Designing a nanobody against a gp53-like domain-containing protein

The target is a gp53-like domain-containing protein from Parasutterella excrementihominis: MWFFITRDNSTGFTIQWGTGVNFSSSTIYITLPRTFTAFRSVVAVPGNTHGYGGIRANINSNSNIRMYSNSTSDGENTSWVALGFT

The starting nanobody, numbered sequentially along the chain like the target, is: QVQLQESGGGLVQAGGSLRLSCATSTHLSSSWLVAWFRQAPGKEREFVAVLFRRDGSTDYANSVKNRFTISRDNAKNTVYLQMNSLKPEDTAVYYCAAVSAYIVSDSAKSWDNWGQGTQVTVSS

The two are predicted to dock like this:
Amino acid sequence: MWFFITRDNSTGFTIQWGTGVNFSSSTIYITLPRTFTAFRSVVAVPGNTHGYGGIRANINSNSNIRMYSNSTSDGENTSWVALGFT
Amino acid sequence: QVQLQESGGGLVQAGGSLRLSCATSTHLSSSWLVAWFRQAPGKEREFVAVLFRRDGSTDYANSVKNRFTISRDNAKNTVYLQMNSLKPEDTAVYYCAAVSAYIVSDSAKSWDNWGQGTQVTVSS
């Protein structure tokens, strides 16, 4: 799995994202490379087209994401994007 | 790599409380995660709680939420599970687990370091 980050130094606006997350009918926790001072939003989407359920992603803390899928297919090759400030 | 030892299990009446301890053989840096799992006879190990050492945040299985609390003692290389309002359904061997990883799950397969377990029995 790969982690990426970019920051606008004038505002502190920060994007962190990752690809290639694999999980199946489980809750997973992702530790962010950089802790936000204000974690604003996270979204996640599955990487395959065969799933029948959804992926949920929630802010668990300024340093980690909680994700859940109720389907074996929807958790394959998932990408996520986290938005906030540092 | 890291050795874990659980203690504090025992027999308790329904509605009672018990505190489990998980001692680690070394100080765990902030990149480590610590969890409790439990296993009732004939069942798979079930996630109970996780502690994120980077910021002290936690999460819980729905079946124990608001009754159990995971915490740590920064001075003693020890993680605790405070179990309140215990029910017969909480009867199990309780295991602590630890891993240093960016991604973990509530599946036991996601965790590499395990203690030997401590029995908790809740009688009615």

All structures and binding effects here are computed estimates, and none has been tested in an experiment.

Is a nanobody variant with Phe52→Tyr and Arg54→Tyr worth pursuing? No, it is predicted to bind far worse, so the starting sequence remains the working design. In the CDR2 loop, Phe52 rests against the target's Tyr29 and Asn64, while Arg54 touches target Thr31 and hydrogen-bonds to the backbone of target Leu32. The variant has no reliable placement, and either tyrosine could be responsible.

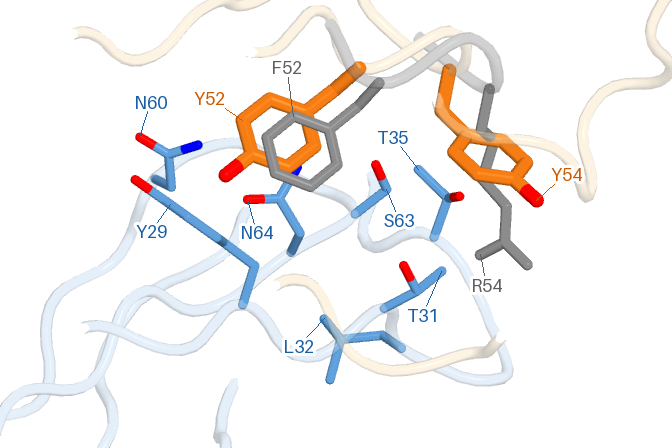
Phe52→Tyr and Arg54→Tyr overlaid on the earlier pose near Tyr29, Leu32 and Asn64, with old side chains gray, new ones orange and target residues blue. Here and below, any dashes link polar atoms that lie close in one sampled model; some don't hold up in repeat predictions, and the text doesn't count them.

Does a variant with Tyr102→Thr and Val104→Met bind more or less avidly than the working design? Far less avidly, the prediction says. These CDR3 residues pair their backbones with the target's Thr31 and Tyr29, respectively, and Tyr102 also touches target Phe3. No convincing complex forms, perhaps because the altered side chains unsettle that pairing.

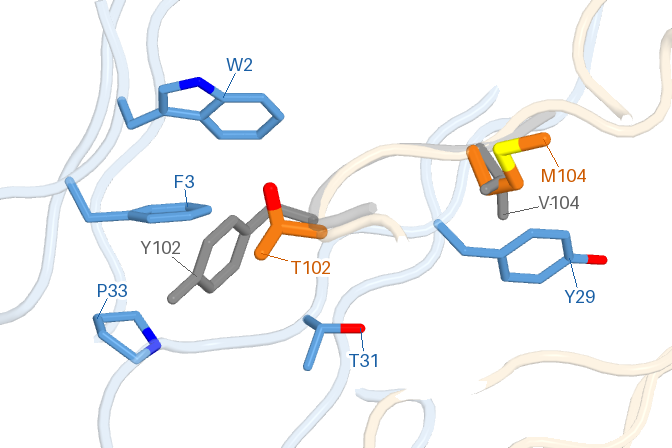
Tyr102→Thr and Val104→Met beside target Phe3, Tyr29 and Thr31.

What is the expected outcome of Thr58→Asp with Asp106→Gln? Binding is likely impaired. Position 58 in CDR2 only grazes target Asn60 either way. In CDR3, Gln106 keeps the backbone pairing with target Thr27 but trades aspartate's additional hydrogen bond there for one to target Tyr29. Elsewhere, binder Ser105 gains a hydrogen bond to target Ser24, and binder Ser57 loses one to target Asn64. The gains apparently fail to cover the losses.

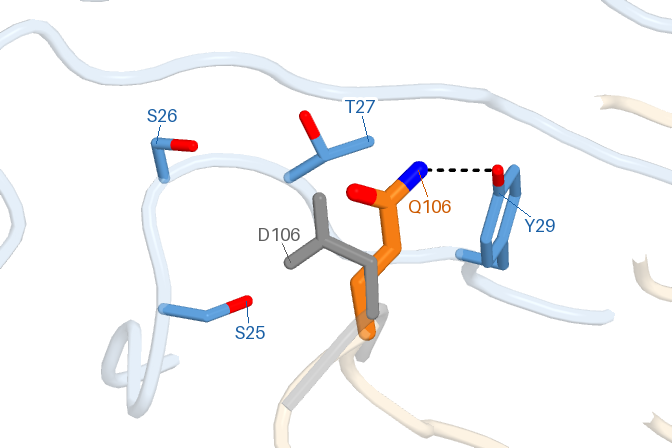
Asp106→Gln beside target Thr27 and Tyr29.

Does Asp106→Gly leave binding intact? No, it severely impairs predicted binding. The binder's aspartate lies against target Thr27 and bonds to its backbone through both main chain and side chain. Glycine removes the side chain and adds flexibility, either of which could explain why the variant finds no settled position.

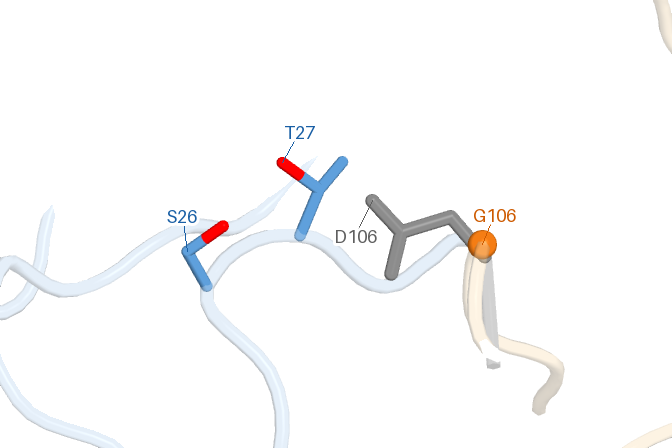
Asp106→Gly beside target Ser26 and Thr27.

Is the Ser105→His variant worth pursuing? No, its modeled binding is much worse. The small CDR3 serine sits against target Ile28, between two binder residues that pair with the target's strand. The variant cannot be placed with confidence, which suggests there is little room here for a ring.

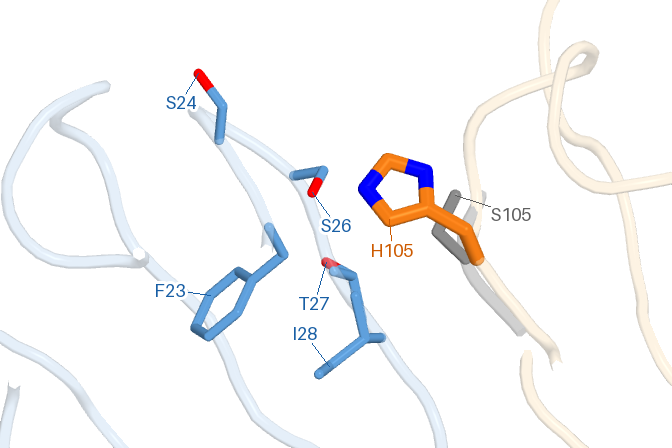
Ser105→His overlaid on the earlier pose near target Phe23 and Ile28.

Does Val50→Ile make the nanobody bind more or less avidly? About equally avidly, by prediction, and the working design keeps valine. Both versions of this CDR2 residue press against target Tyr29. The extra carbon seems to fit beside the aromatic ring without adding anything useful.

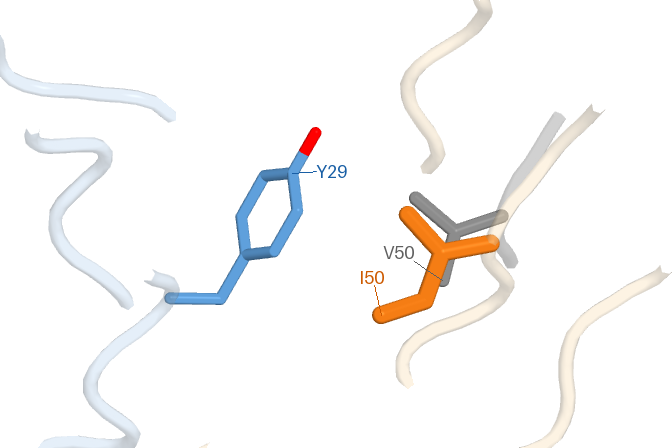
Val50→Ile beside target Tyr29.

What should we expect from Asp59→Ser with Ile103→Leu? Binding is likely to be greatly impaired. Asp59 in CDR2 forms a salt bridge with target Arg66 and a hydrogen bond with target Tyr29, while Ile103 in CDR3 contacts the target's Met1 and Ile30. No dependable complex emerges. Losing the charge is a plausible cause, though leucine's different branching may also matter.

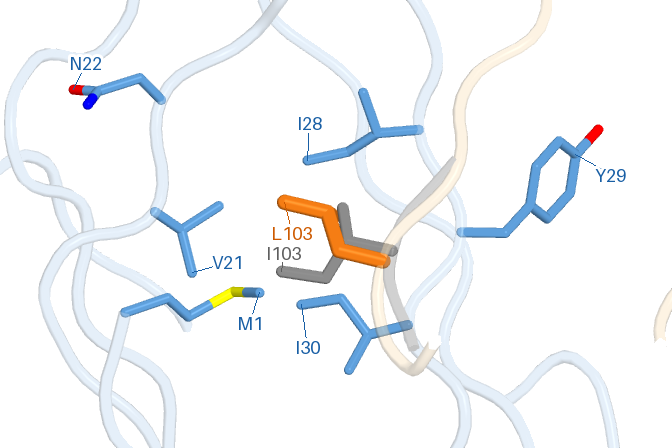
Ile103→Leu beside target Met1 and Ile30.

Do Arg54→Tyr and Ile103→Val leave binding intact? No, they weaken it in the model. Binder Val103 still reaches the target's Met1 and Ile30. Binder Tyr54 hydrogen-bonds to the target's Thr31 and Asn64, but arginine's bond to the target's Leu32 backbone is gone, and binder Ser57 loses its bond to Asn64. The tyrosine may be competing with a neighbor for the same partner.

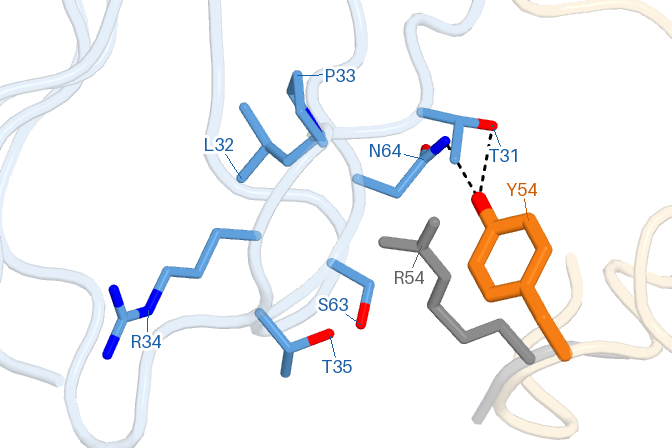
Arg54→Tyr beside target Thr31, Leu32 and Asn64.

Is a variant combining Asp55→Trp and Tyr102→His worth pursuing? No, predicted binding falls steeply. Asp55 in CDR2 hydrogen-bonds to the target's Ser61 and Ser63, a job for which bulky tryptophan seems poorly suited. Histidine simultaneously changes the side chain facing target Phe3, and without a trustworthy structure the two effects cannot be separated.

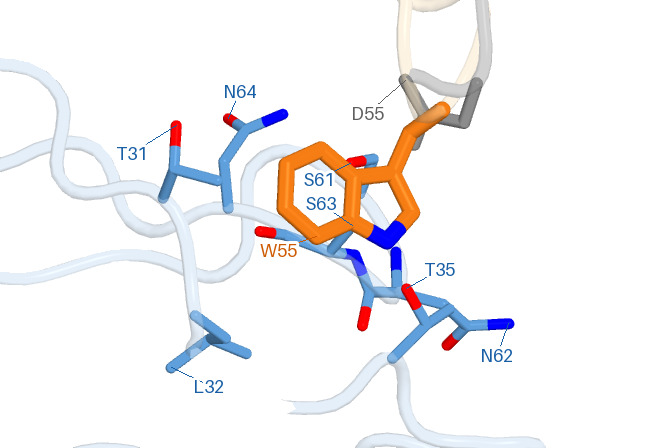
Asp55→Trp overlaid on the earlier pose near target Ser61 and Ser63.

Does Phe52→Tyr alone give more or less avid binding? Much less avid, according to the model, with no clear bound arrangement. The binder's phenylalanine fits against the target's Tyr29 and Asn64, and tyrosine adds only a hydroxyl, which may be crowded or buried without a partner. This mutation could by itself account for the first variant's decline.

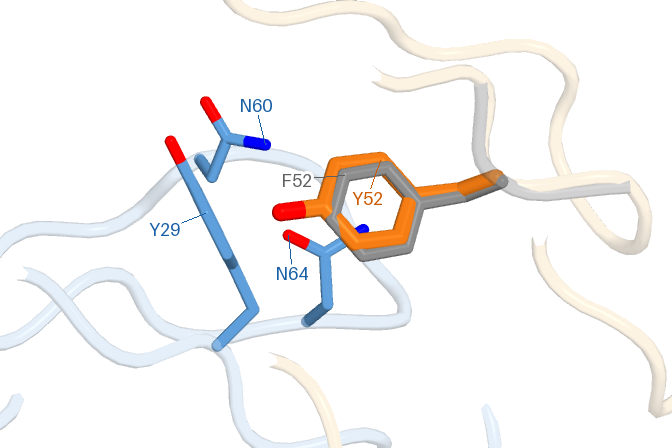
Phe52→Tyr overlaid on the earlier pose near target Tyr29, Asn60 and Asn64.

What is the expected effect of Ser107→Lys? Binding is likely improved, and the mutation joins the working design. Serine at this CDR3 position has no lasting contact with the target, whereas lysine lies against target Ser26. No salt bridge appears, so the benefit may come from the longer side chain extending the contact along the strand.

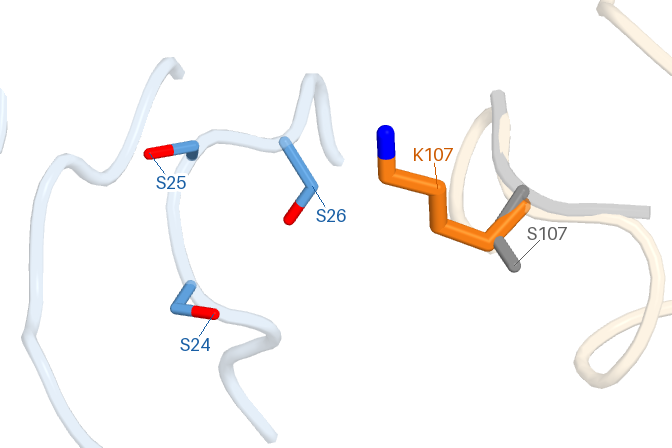
Ser107→Lys beside target Ser24, Ser25 and Ser26.

Do Ser57→Arg and Ser110→Leu leave the new working design's binding intact? No, computed binding is badly impaired. Binder Ser57 now hydrogen-bonds to the target's Ser61 and Asn64, while Ser110 in CDR3 only brushes target Phe23. The variant's placement is uncertain. Forcing arginine into a small polar site looks the likelier problem, but leucine may contribute.

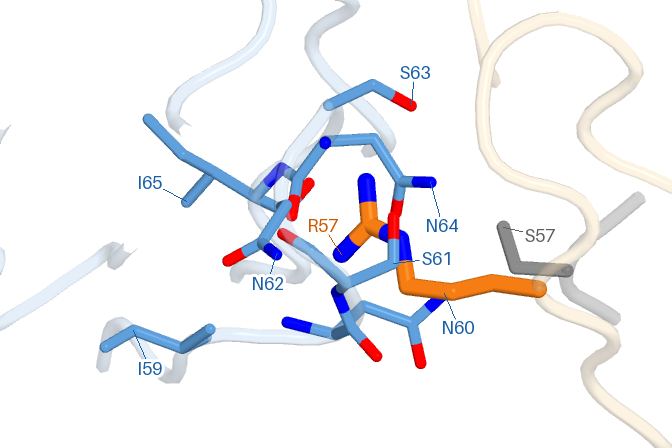
Ser57→Arg overlaid on the earlier pose near target Ser61 and Asn64.

Is Arg54→Asn with Asp59→Glu worth pursuing? No, this variant is expected to bind far worse. It yields no reliable complex, leaving only the old contacts as a guide. Asparagine may be too short to reach the target's Leu32 backbone as arginine does. Glutamate keeps the negative charge, but its extra length could misalign it with the target's Tyr29 and Arg66.

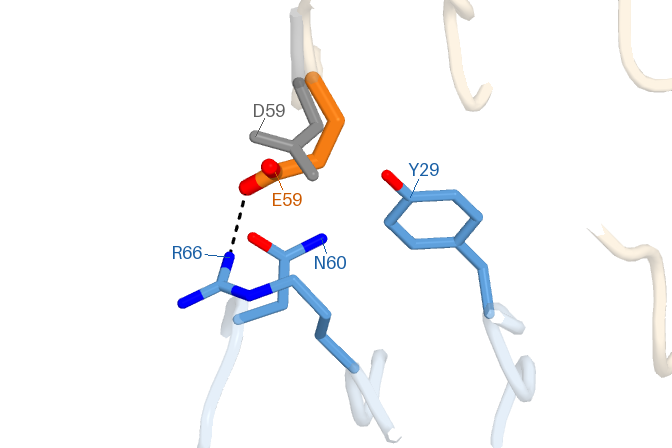
Asp59→Glu beside target Tyr29 and Arg66.

Does a variant with Asp59→Glu and Ser105→Asn bind more or less avidly? Far less avidly, by prediction. Binder Ser105 now rests against target Phe23, where asparagine may be too large, and glutamate again lengthens the acid facing target Arg66. Neither Glu59 variant settles convincingly on the target, which casts suspicion on that mutation without isolating it.

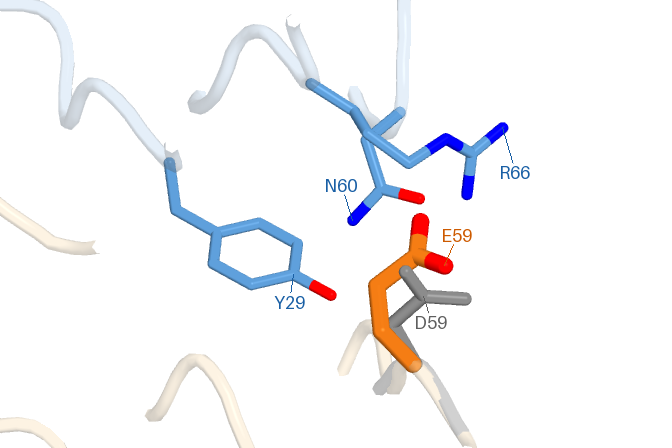
Asp59→Glu overlaid on the earlier pose near target Tyr29, Asn60 and Arg66.

How is Lys109→Arg expected to compare with the working design? Binding is likely comparable, so lysine stays. Either residue at this CDR3 position forms a salt bridge with target Asp74, suggesting that the contact accepts a positive charge in either shape.

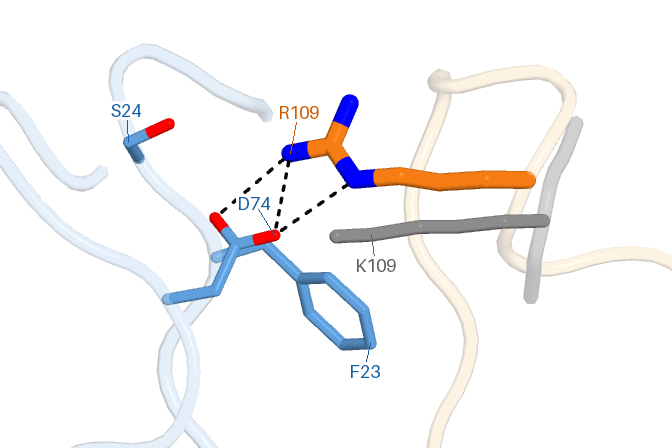
Lys109→Arg beside target Phe23 and Asp74.

Do Tyr102→Lys and Ser105→Leu leave binding intact? No, modeled binding drops sharply, and no credible complex remains. Lysine brings a positive charge to where the binder's tyrosine meets target Phe3 and Thr31, while leucine adds bulk beside target Phe23. Crowding at position 105 would fit the histidine and asparagine results there, though lysine may also hurt.

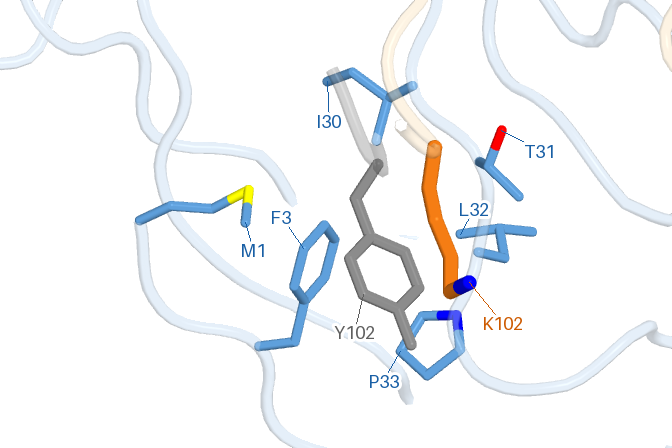
Tyr102→Lys overlaid on the earlier pose near target Phe3 and Thr31.

Is Asp55→Tyr with Ala101→Pro worth pursuing? No, the prediction is for much poorer binding. Tyrosine replaces the compact acid that bonds to the target's Ser61 and Ser63. Binder Ala101 hardly reaches target Thr31, but proline could distort CDR3 just before its paired stretch. With no secure placement for the variant, both explanations are tentative.

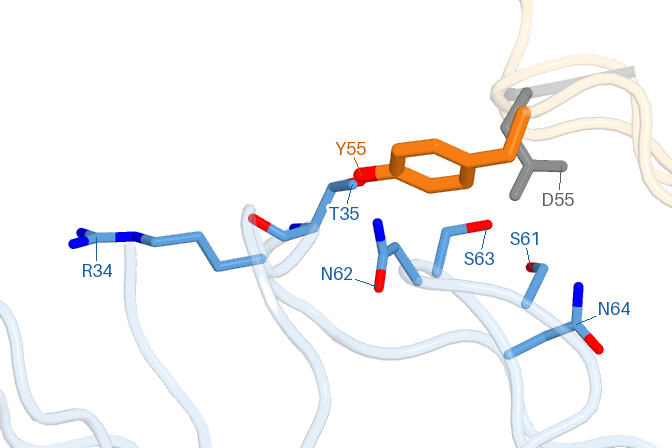
Asp55→Tyr overlaid on the earlier pose near target Ser61 and Ser63.

Do Arg53→Met and Tyr102→Glu make binding more or less avid? More avid, the model predicts, and both enter the working design. Position 53 in CDR2 has no consistent target contact before or after. Binder Glu102 still touches target Phe3 and keeps the backbone bond to target Thr31, but loses tyrosine's packing against that threonine. These contacts do not explain the gain. Both mutations lower the net charge, which might help, but neither can be credited alone.

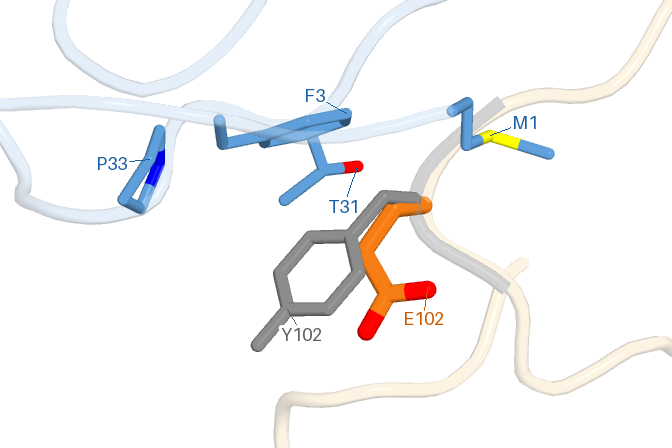
Tyr102→Glu beside target Met1, Phe3 and Thr31.

What outcome is expected for Asp106→Tyr? Binding is likely to be heavily impaired, so aspartate stays. The variant has no well-defined position on the target. A large ring probably cannot reproduce aspartate's side-chain hydrogen bond to the target's Thr27 backbone, a bond that glutamine and glycine also give up.

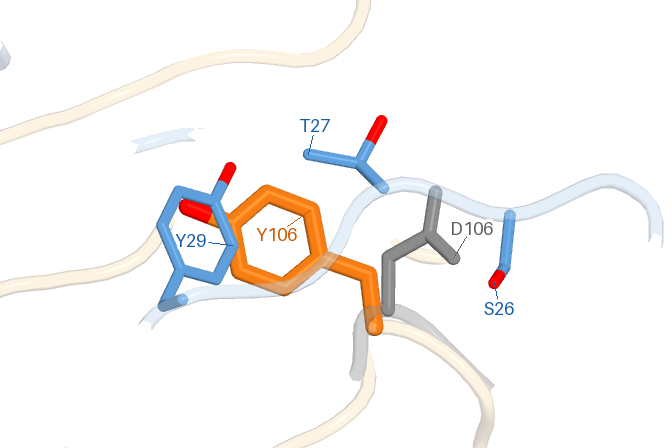
Asp106→Tyr overlaid on the earlier pose near target Ser26, Thr27 and Tyr29.

The best design overall carries Arg53→Met, Tyr102→Glu and Ser107→Lys. It is predicted to bind far better than the starting nanobody, with moderate confidence in the modeled interface.

Its sequence is: QVQLQESGGGLVQAGGSLRLSCATSTHLSSSWLVAWFRQAPGKEREFVAVLFMRDGSTDYANSVKNRFTISRDNAKNTVYLQMNSLKPEDTAVYYCAAVSAEIVSDKAKSWDNWGQGTQVTVSS

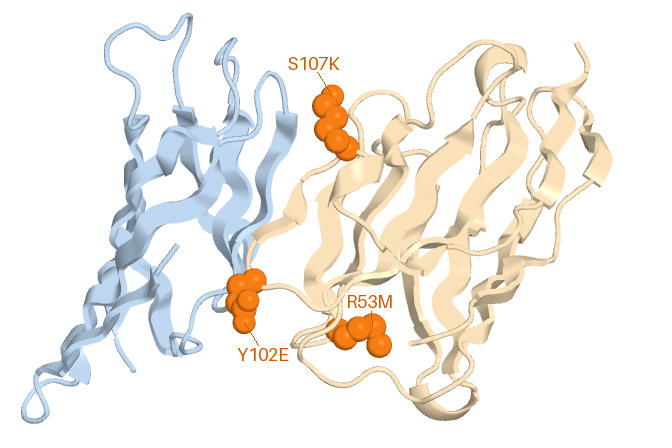
The final complex, with the target pale blue, the binder pale orange, and the side chains from Arg53→Met, Tyr102→Glu and Ser107→Lys as orange spheres.

For this target, the predictions favor a CDR3 that runs along an exposed strand, with binder positions 102, 104 and 106 pairing their backbones with target Thr31, Tyr29 and Thr27. Within that stretch, Ile103 and Val104 supply hydrophobic packing, and the preferred side chains are a small serine at 105 and aspartate at 106. Position 102 need not be aromatic, since glutamate serves there, at least alongside Met53. Binder Lys107 extends the interface to target Ser26 and, in the final model, the backbone of target Ser25. Either lysine or arginine at 109 can meet target Asp74.

In CDR2, the predictions favor nonpolar side chains around target Tyr29: valine or isoleucine at 50 and phenylalanine at 52, joined by framework Phe47. Beside them, binder Arg54 reaches the target's Leu32 backbone, the short polar Asp55 and Ser57 bond to the target's Ser61, Ser63 and Asn64, and binder Asp59 pairs with target Arg66. The clearest things to avoid are tyrosine at 52, histidine at 105, and glycine or tyrosine at 106. Replacing the binder's polar residues at 54, 55, 57 or 59 also looks unfavorable, although that evidence comes only from paired mutations.